Q: The target is maleylacetoacetate isomerase from Protostomia: MSSSKPILYSYFRSSCTWRVRIVLAHKGIDYENNPVNLLKQEQVGDEFKKVNPMGQIPSLVIGNQTLSQSMSIMEYLEEVYPDKPMLPKDPLSRAKVREICEIIASGIQPLQNLSVLKKIGDEKKMEWAQFHINKGFIALEETLSKSAGKYCVGDEVSLADCCLVPQVYNANRFQVDLVPFPTIVRINESLSSLEAFKAAHPSNQPDCPEDLK

The starting minibinder is: MDFSKMTQEELIEFADEIDRLYKEAEEKGDSEIKIKADAYDMALHDHAFAVGNKEILNKLVAML

Folding the sequences together gives this model.
């Protein structure tokens, strides 16, 4: 299983792909990066849809199998690369990590997908994104106030942290006021200095043009 | 690219260039132009955010 080199269908600016890159970097997993052409995704859709029927990134190809959905991919990587675990052993703590992941991955980020923003329209998309991020961050801040130590859950980096960092970047992109969310801000700042989070940053990806690196 | 050495007017012109690149990428179906625009957008945003340049941040959010 682990003998085949995974192939990550990716884009350097993808929030959900960023989550997977953090796990790959944290665990030191060697993988092949295969950037997806977002403008031509429909034109090459039949080939990519054979890889992922939903036509979404990230997708992780392992041998002749494909996993989609960043949460599913991250959980798979946790199971097959158990070194440097990103889930705690205690069942309640594991559930707390997953709860935080789902607040972000199910409750916040999908509402900022390009397809959604295009349907909302240019005049309302900023207000739309700000509203949903703020609403989700209220719940997230409350949750983190009870779970956090150095990071989202206690003092060890977890899958929750992998979801948090890309979402805070997105919050800043939409100019969400983060003053009400001091725990979110503190954790994000602590994570930004870690090597795996630096390596996973979009600016450090091979598909990010060299003239800006 | 060192945005800290650019005037506010130069930053505005660069943001306008990013917008033009997005439009060109869409018109031509050219993914390399889109990748360049996305990278420029990210770099300018990260600078503007770090220094608190609200005018530039507002221009960039309109391109999302």
């Amino acid at each position: 299983m682990s003998s085949s080199k995974p192939i990550l269908y990716s884009y350097f600016r993808s929030s959900c792909t960023w989550r997977v890159r953090i796990v790959l970097a944290h665990k030191g997993i060697d993988y092949e990066n295969n950037p997806v052409n977002l403008l031509k995704q429909e034109q090459v859709g039949d080939e990519f849809k054979k890889v992922n029927p939903m036509g979404q990134i990230p997708s992780l190809v392992i041998g002749n199998q494909t996993l989609s959905q960043s949460m599913s991919i991250m959980e798979y990587l946790e199971e097959v690369y158990p070194d440097k675990p990103m889930l705690p052993k205690d069942p309640l703590s594991r559930a707390k990590v997953r709860e935080i992941c789902e607040i972000i991955a199910s409750g916040i980020q999908p509402l900022q997908n390009l397809s959604v923003l295009k349907k909302i329209g240019d005049e309302k998309k900023m207000e739309w994104a700000q509203f949903h991020i703020n609403k989700g961050f209220i719940a997230l801040e409350e949750t983190l106030s009870k779970s956090a130590g150095k990071y989202c859950v206690g003092d060890e980096v977890s899958l929750a942290d992998c979801c948090l960092v890309p979402q805070v970047y997105n919050a800043n992109r939409f100019q969400v006021d983060l003053v009400p969310f001091p725990t979110i801000v503190r954790i994000n700042e602590s994570l930004s200095s870690l090597e795996a989070f630096k390596a996973a940053h979009p600016s450090n990806q091979p598909d990010c043009p060299e003239d800006l690196k | 690219m060192d945005f800290s050495k650019m005037t506010q007017e130069e930053l505005i012109e660069f943001a306008d260039e990013i917008d033009r690149l997005y439009k060109e990428a869409e018109e031509k179906g050219d993914s390399e132009i889109k990748i360049k625009a996305d990278a420029y957008d990210m770099a300018l945003h990260d600078h503007a955010f770090a220094v608190g340049n609200k005018e530039i941040l507002n221009k960039l959010v309109a391109m999302l």

A: Every structure and outcome here is a computed prediction, with no laboratory measurement behind it.

Q: In round one, the binder takes valine in place of Ala39 and tyrosine in place of Asn58. Does this disrupt association?

A: Yes, predicted association suffers, so the starting design remains the incumbent. On helix 2, Val39 keeps target Phe12 but trades Pro209 for Cys208 and Leu212, while binder Tyr40 loses its hydrogen bond to target Asp211. On helix 3, Tyr58 rests against target Met126, and the hydrogen bonds from binder positions 57 and 58 to target Gln175 disappear. The new packing apparently cannot repay those losses.

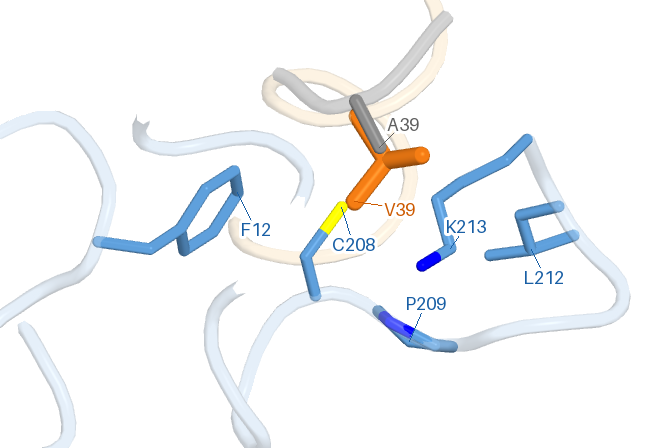
Valine in place of Ala39 near target Phe12, Cys208 and Leu212, with the old side chain gray, the new one orange and target residues blue. The close-ups each come from a single predicted structure, whose polar contacts are dashed; some don't hold up in repeat predictions, and the text doesn't count them.

Q: Predict target engagement with asparagine in place of Asp46 and phenylalanine in place of Leu64.

A: Probably weaker, so neither is kept. Asn46 on helix 2 still hydrogen-bonds to target Tyr169 but no longer packs against it. At the binder's tail, Phe64 preserves the old contacts and adds packing with target Lys125. These small shifts do not clearly explain the decline.

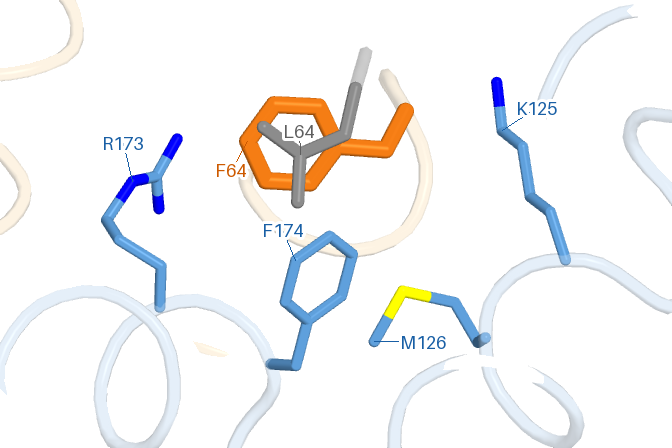
Phenylalanine in place of Leu64, beside target Lys125, Arg173 and Phe174.

Q: Do arginine in place of Met42 and histidine in place of Leu64 weaken or strengthen the grip?

A: They greatly weaken the predicted grip and are dropped. The variant cannot be placed reliably. In the incumbent, Met42 on helix 2 nestles among target Phe12, Arg13, Pro202 and Ser203, so an arginine there might be repelled by Arg13. Histidine may also be a poor substitute for leucine against target Phe174.

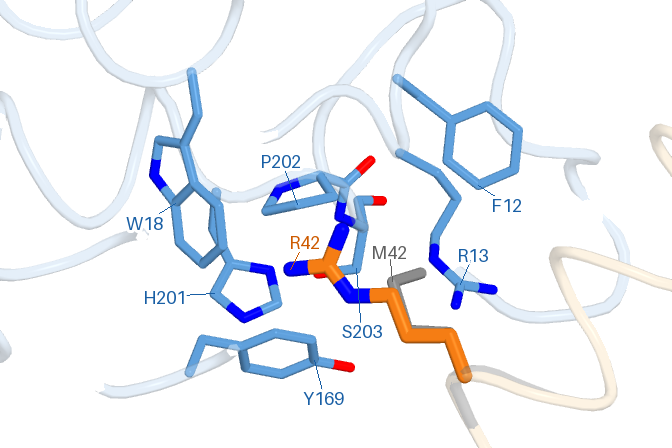
Arginine in place of Met42, overlaid on the incumbent's pose near target Phe12, Arg13 and Pro202.

Q: Is methionine in place of Tyr40, with tyrosine in place of Met42, deleterious to binding?

A: Yes, severely so in the prediction, and the incumbent stands. Met40 still meets target Leu212 but lacks the hydroxyl that bonded to Asp211. Tyr42 keeps target Arg13 and Pro202 and reaches Tyr169, yet loses Phe12 and Ser203. A rigid ring may fit here less well than flexible methionine, though either mutation could be responsible.

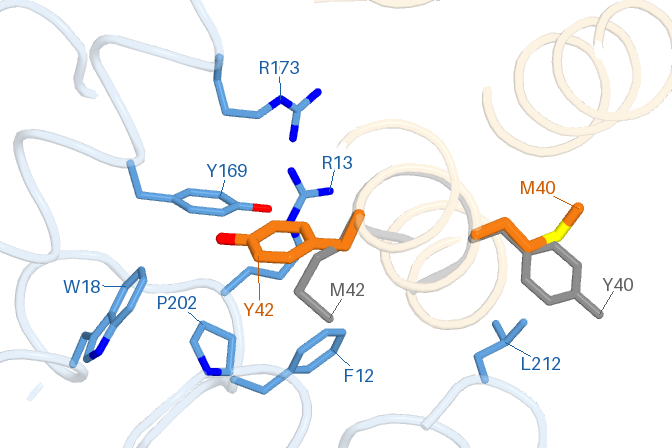
Tyrosine in place of Met42 and methionine in place of Tyr40, with target Phe12, Arg13, Tyr169 and Leu212.

Q: The next round puts isoleucine in place of Lys34, serine in place of Lys54 and alanine in place of Leu60. Does it retain, exceed or fall short of the incumbent's binding?

A: It is predicted to fall short and is set aside. Ile34 on helix 2 lies against target Leu39, as lysine does. On helix 3, Ser54 loses a glancing contact with target Gln175, and Ala60 still grazes target Arg173. The contacts offer little explanation.

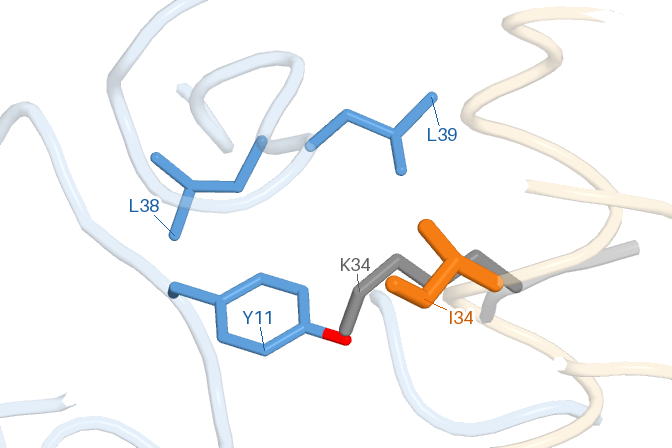
Isoleucine in place of Lys34, near target Tyr11, Leu38 and Leu39.

Q: Do tryptophan in place of Asp38 and leucine in place of Asn58 disrupt association?

A: Yes, modelled association is badly disrupted, with no dependable pose, and both are discarded. The incumbent's Asp38, on helix 2, hydrogen-bonds to target Tyr11, has a backbone hydrogen bond with Arg13 and sits close against Phe12. Tryptophan is plausibly too bulky there, and leucine cannot reproduce Asn58's hydrogen bond to target Gln175.

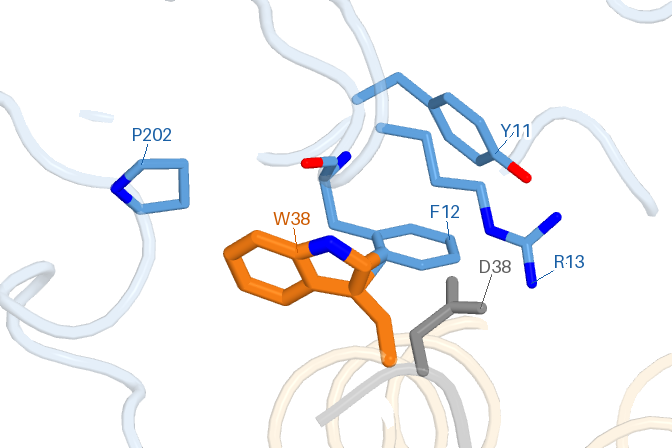
Tryptophan in place of Asp38, with target Tyr11, Phe12 and Arg13.

Q: What happens to engagement with isoleucine in place of Ala43 and proline in place of Phe49?

A: It is expected to be far weaker, leaving the incumbent unchanged. No trustworthy arrangement emerges. Ala43 originally touches target Leu212, and Phe49 target Asn172. Isoleucine could crowd the first site, while proline, lacking a backbone amide hydrogen, could distort helix 2.

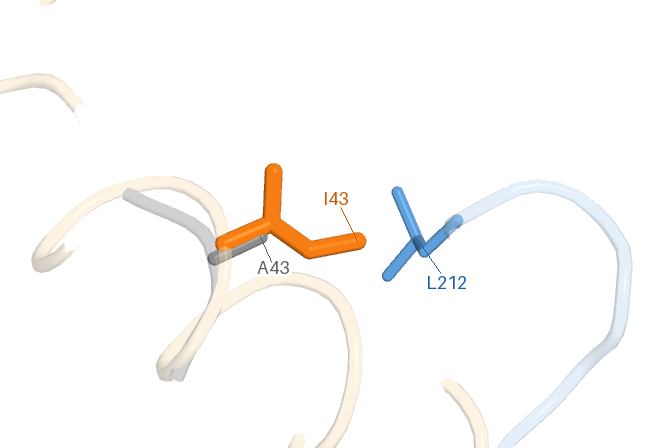
Isoleucine in place of Ala43, superimposed on the incumbent's pose beside target Leu212.

Q: Is the grip weaker or stronger with leucine in place of Ala39 and lysine in place of both Leu60 and Leu64?

A: Much weaker, by prediction, and none carries forward. The pose is uncertain, but leucine may overfill Ala39's space against target Phe12 and Pro209. Both lysines also put positive charge at positions that lie near target Arg173 in the incumbent.

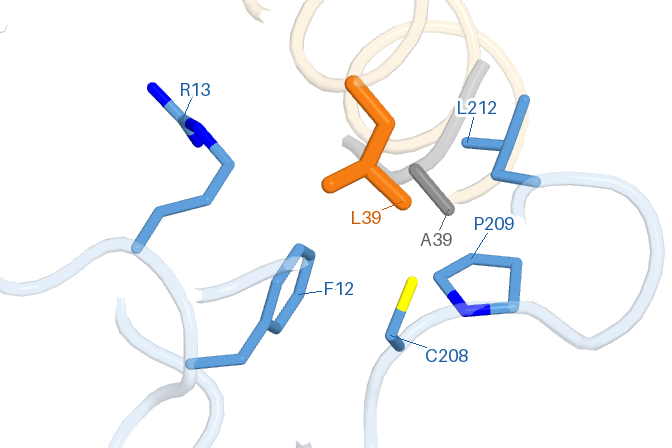
Leucine in place of Ala39, near target Phe12, Pro209 and Leu212.

Q: Is aspartate in place of Met42, with phenylalanine in place of His45, deleterious?

A: Yes, computed binding is far worse, so the pair is rejected. Asp42 forms salt bridges with target Arg13 and Arg173 but gives up Phe12, Pro202 and Ser203. Phe45 on helix 2 extends histidine's contact with target Arg173 to Tyr169 and Asn172. Binder Tyr22 gains a hydrogen bond to target Arg13, while binder Asp38 loses its backbone bond there. Charge pairing seems not to replace methionine's packing, although the two mutations are not separated.

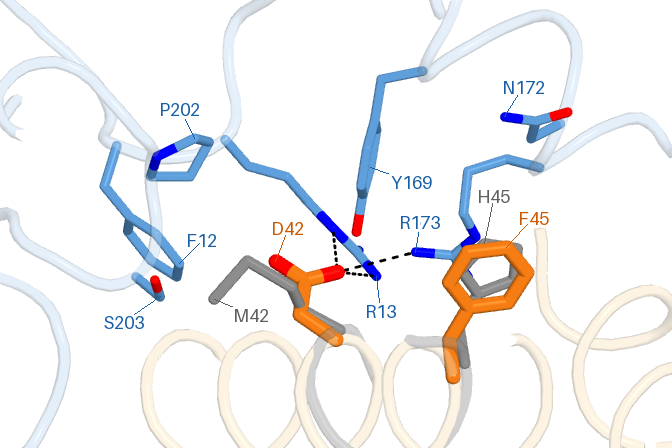
Aspartate in place of Met42 and phenylalanine in place of His45, with target Arg13, Tyr169 and Arg173.

Q: With isoleucine in place of Lys54 and phenylalanine in place of Leu57, does binding match, exceed or fall short of the incumbent's?

A: It falls far short in the prediction, and the incumbent stays. Both positions originally face target Gln175, Lys54 only brushing it and Leu57 sharing a backbone hydrogen bond. The new side chains might unsettle helix 3, but without a reliable pose the cause is unclear.

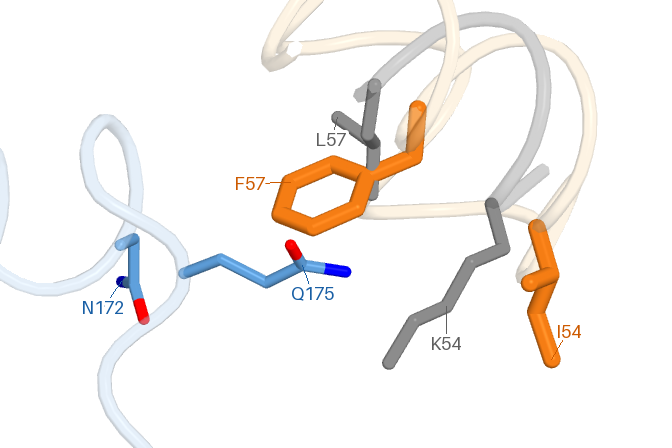
Phenylalanine in place of Leu57 and isoleucine in place of Lys54, near target Asn172 and Gln175.

Q: Do phenylalanine in place of Tyr22, arginine in place of Ile35 and proline in place of Asp46 disrupt association?

A: Yes, predicted association declines, and none is kept. Arg35 on helix 2 adds a salt bridge to target Asp207 and a hydrogen bond to the target's Val36 backbone, and binder His45 bonds to the backbone of target Asn172. However, Pro46 loses target Tyr169, and Phe22 on helix 1 no longer skims target Arg13. Binder Ala39 also parts from target Phe12, and binder Tyr40 loses its bond to target Asp211. Those losses, or helix strain from proline, may outweigh the gains.

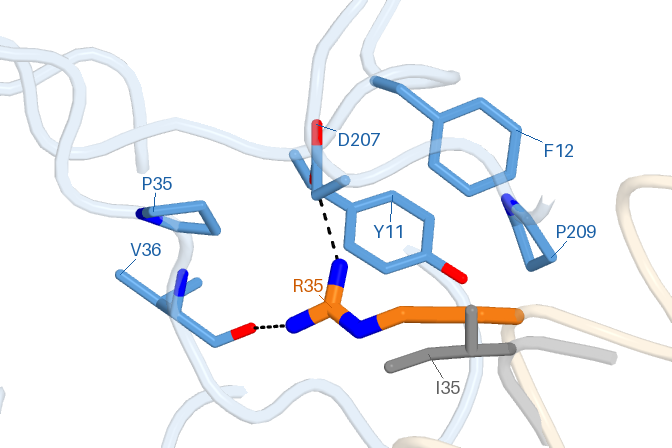
Arginine in place of Ile35, among target Tyr11, Val36, Asp207 and Pro209.

Q: Predict the consequence of leucine in place of Val61 and isoleucine in place of Leu64.

A: Stronger engagement is predicted, and this becomes the incumbent. On helix 3, Val61 reaches only target Met126, whereas the longer Leu61 also meets Phe174 and Gln175. Ile64 keeps the backbone hydrogen bond with target Lys125 and the packing against Arg173 and Phe174. Fuller coverage of this largely hydrophobic patch is a plausible reason, though neither mutation appears alone.

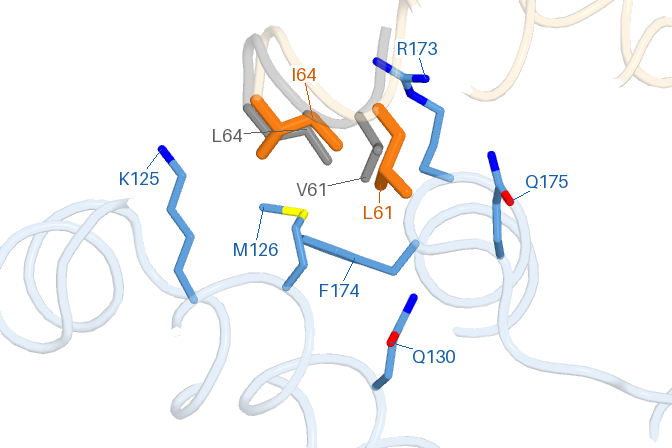
Leucine in place of Val61 and isoleucine in place of Leu64, with target Lys125, Met126, Phe174 and Gln175.

Q: Do arginine in place of Glu26, glutamate in place of Lys34 and leucine in place of Ile35 weaken or strengthen the grip?

A: Neither. The modelled grip is essentially unchanged, so they are not adopted. Glu34 hydrogen-bonds to the backbone of target Leu39 and Lys40, and binder Asp38 gains a salt bridge with target Arg13. But Arg26 on helix 1 brings like charge close to target Lys40, and Leu35 loses target Pro209. The effects may cancel.

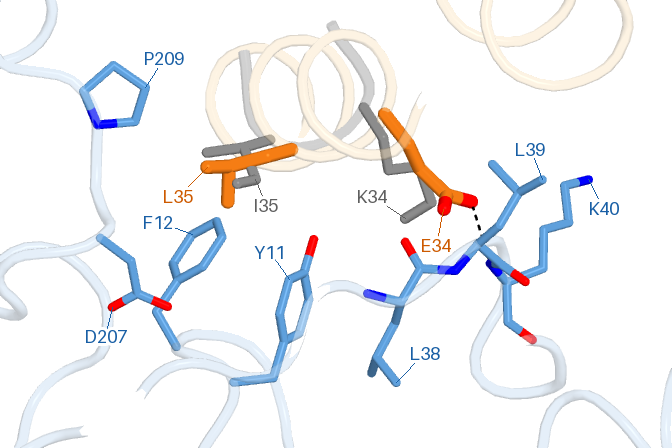
Leucine in place of Ile35 and glutamate in place of Lys34, near target Tyr11, Phe12, Leu39 and Lys40.

Q: Is valine in place of Ile12, with glycine in place of Ala39, deleterious?

A: No, the pair is predicted to be advantageous and joins the incumbent. Binder position 12, on helix 1, has no lasting target contact before or after. Ala39 presses on target Phe12 and Pro209, while Gly39 merely brushes them and Leu212. Removing the methyl group may ease a tight fit, consistent with the poorer valine and leucine rounds, but the contacts alone do not explain the gain.

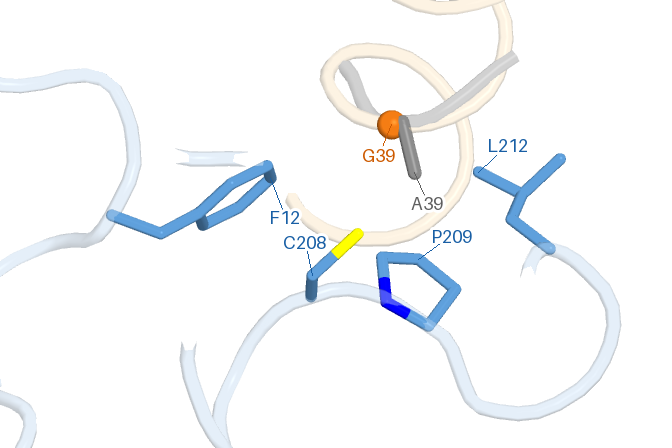
Glycine in place of Ala39, beside target Phe12, Pro209 and Leu212.

Q: Determine how binding compares with the incumbent's given alanine in place of Ser31, glycine in place of Asp38 and glutamate in place of Asp46.

A: Computed binding falls far short, so all are dropped. Each removes a hydrogen bond from helix 2: position 31 loses its bond to target Asn37, 38 to target Tyr11 and 46 to target Tyr169. Gly38 keeps only the backbone bond with target Arg13, and a new bond from binder Tyr22 to that arginine apparently cannot compensate. Glu46 just grazes target His201, suggesting that the Tyr169 bond needs a shorter side chain.

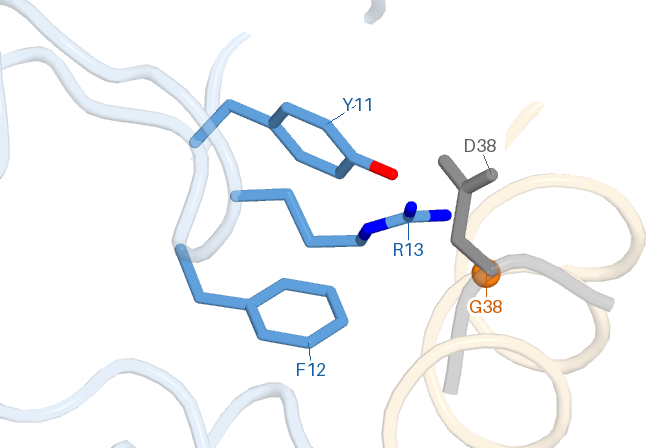
Glycine in place of Asp38, with target Tyr11, Phe12 and Arg13.

Q: Do threonine in place of Ile35, phenylalanine in place of His45 and histidine in place of Phe49 disrupt association?

A: No, predicted association improves, making this the incumbent. Thr35 has only light contact where isoleucine leans on target Tyr11 and Pro209. Phe45 spreads across target Tyr169, Asn172 and Arg173, and His49 adds a hydrogen bond to target Asn172 while preserving the packing. Binder Asp46 stops packing against target Tyr169 but stays bonded to it. No single mutation can be credited, though Phe45's presence here suggests that Asp42 is the liability in their earlier pairing.

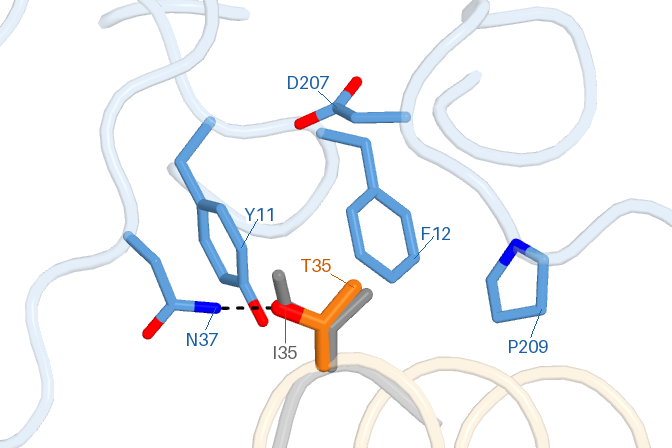
Threonine in place of Ile35, near target Tyr11, Phe12, Asp207 and Pro209.

Q: Predict engagement with glutamine in place of Asp46 and methionine in place of Asn58.

A: Probably weaker, and the incumbent holds. Gln46 loses the hydrogen bond to target Tyr169 and only skims His201 and Ser203. Met58 exchanges the bond to target Gln175 for a faint contact. Short polar side chains seem better suited to both sites.

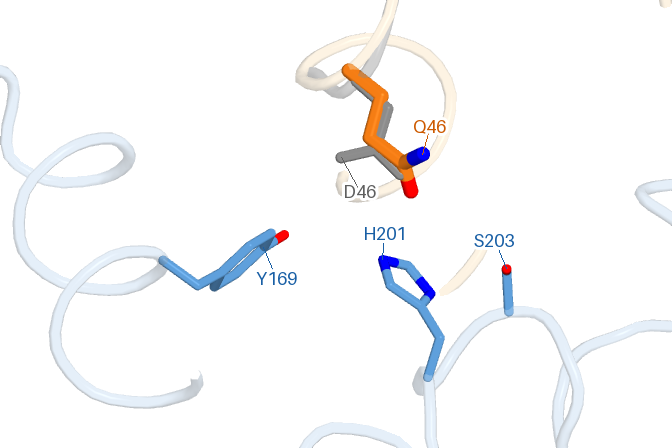
Glutamine in place of Asp46, with target Tyr169, His201 and Ser203.

Q: Which design is best overall?

A: The one carrying Val12, Thr35, Gly39, Phe45, His49, Leu61 and Ile64. Its interface is confidently modelled, and its predicted binding is far better than the starting design's.

Its sequence is: MDFSKMTQEELVEFADEIDRLYKEAEEKGDSEIKTKADGYDMALFDHAHAVGNKEILNKLLAMI

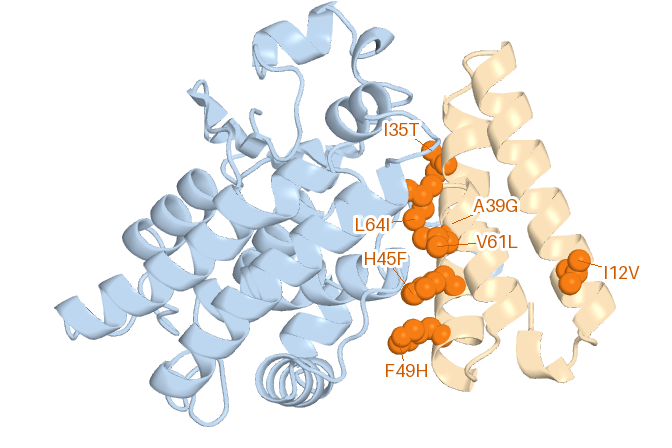
The whole final complex, with the target pale blue, the binder pale orange and side chains that differ from the start as orange spheres.

Q: What does this target want from a binder?

A: The predictions favor an interface carried mainly by helix 2. Its polar anchors are Asp38 for target Tyr11 and Arg13, Tyr40 for target Asp211, Asp46 for target Tyr169, and the unvaried Asp41, which forms salt bridges with target Arg13 and Arg173. Among these, they favor flexible, nonpolar Met42, small residues at 39 and 43, phenylalanine at 45 and a hydrogen-bonding histidine at 49. Further along, Asn58 suits target Gln175, while aliphatic Leu61 and Ile64 cover target Met126 and Phe174.

They disfavor charge or a large ring at binder position 42, bulk at 39, proline in helix 2, added positive charge near the target's arginines, and giving up the anchoring hydrogen bonds for new contacts. Because every round combines mutations, each of these preferences remains an inference.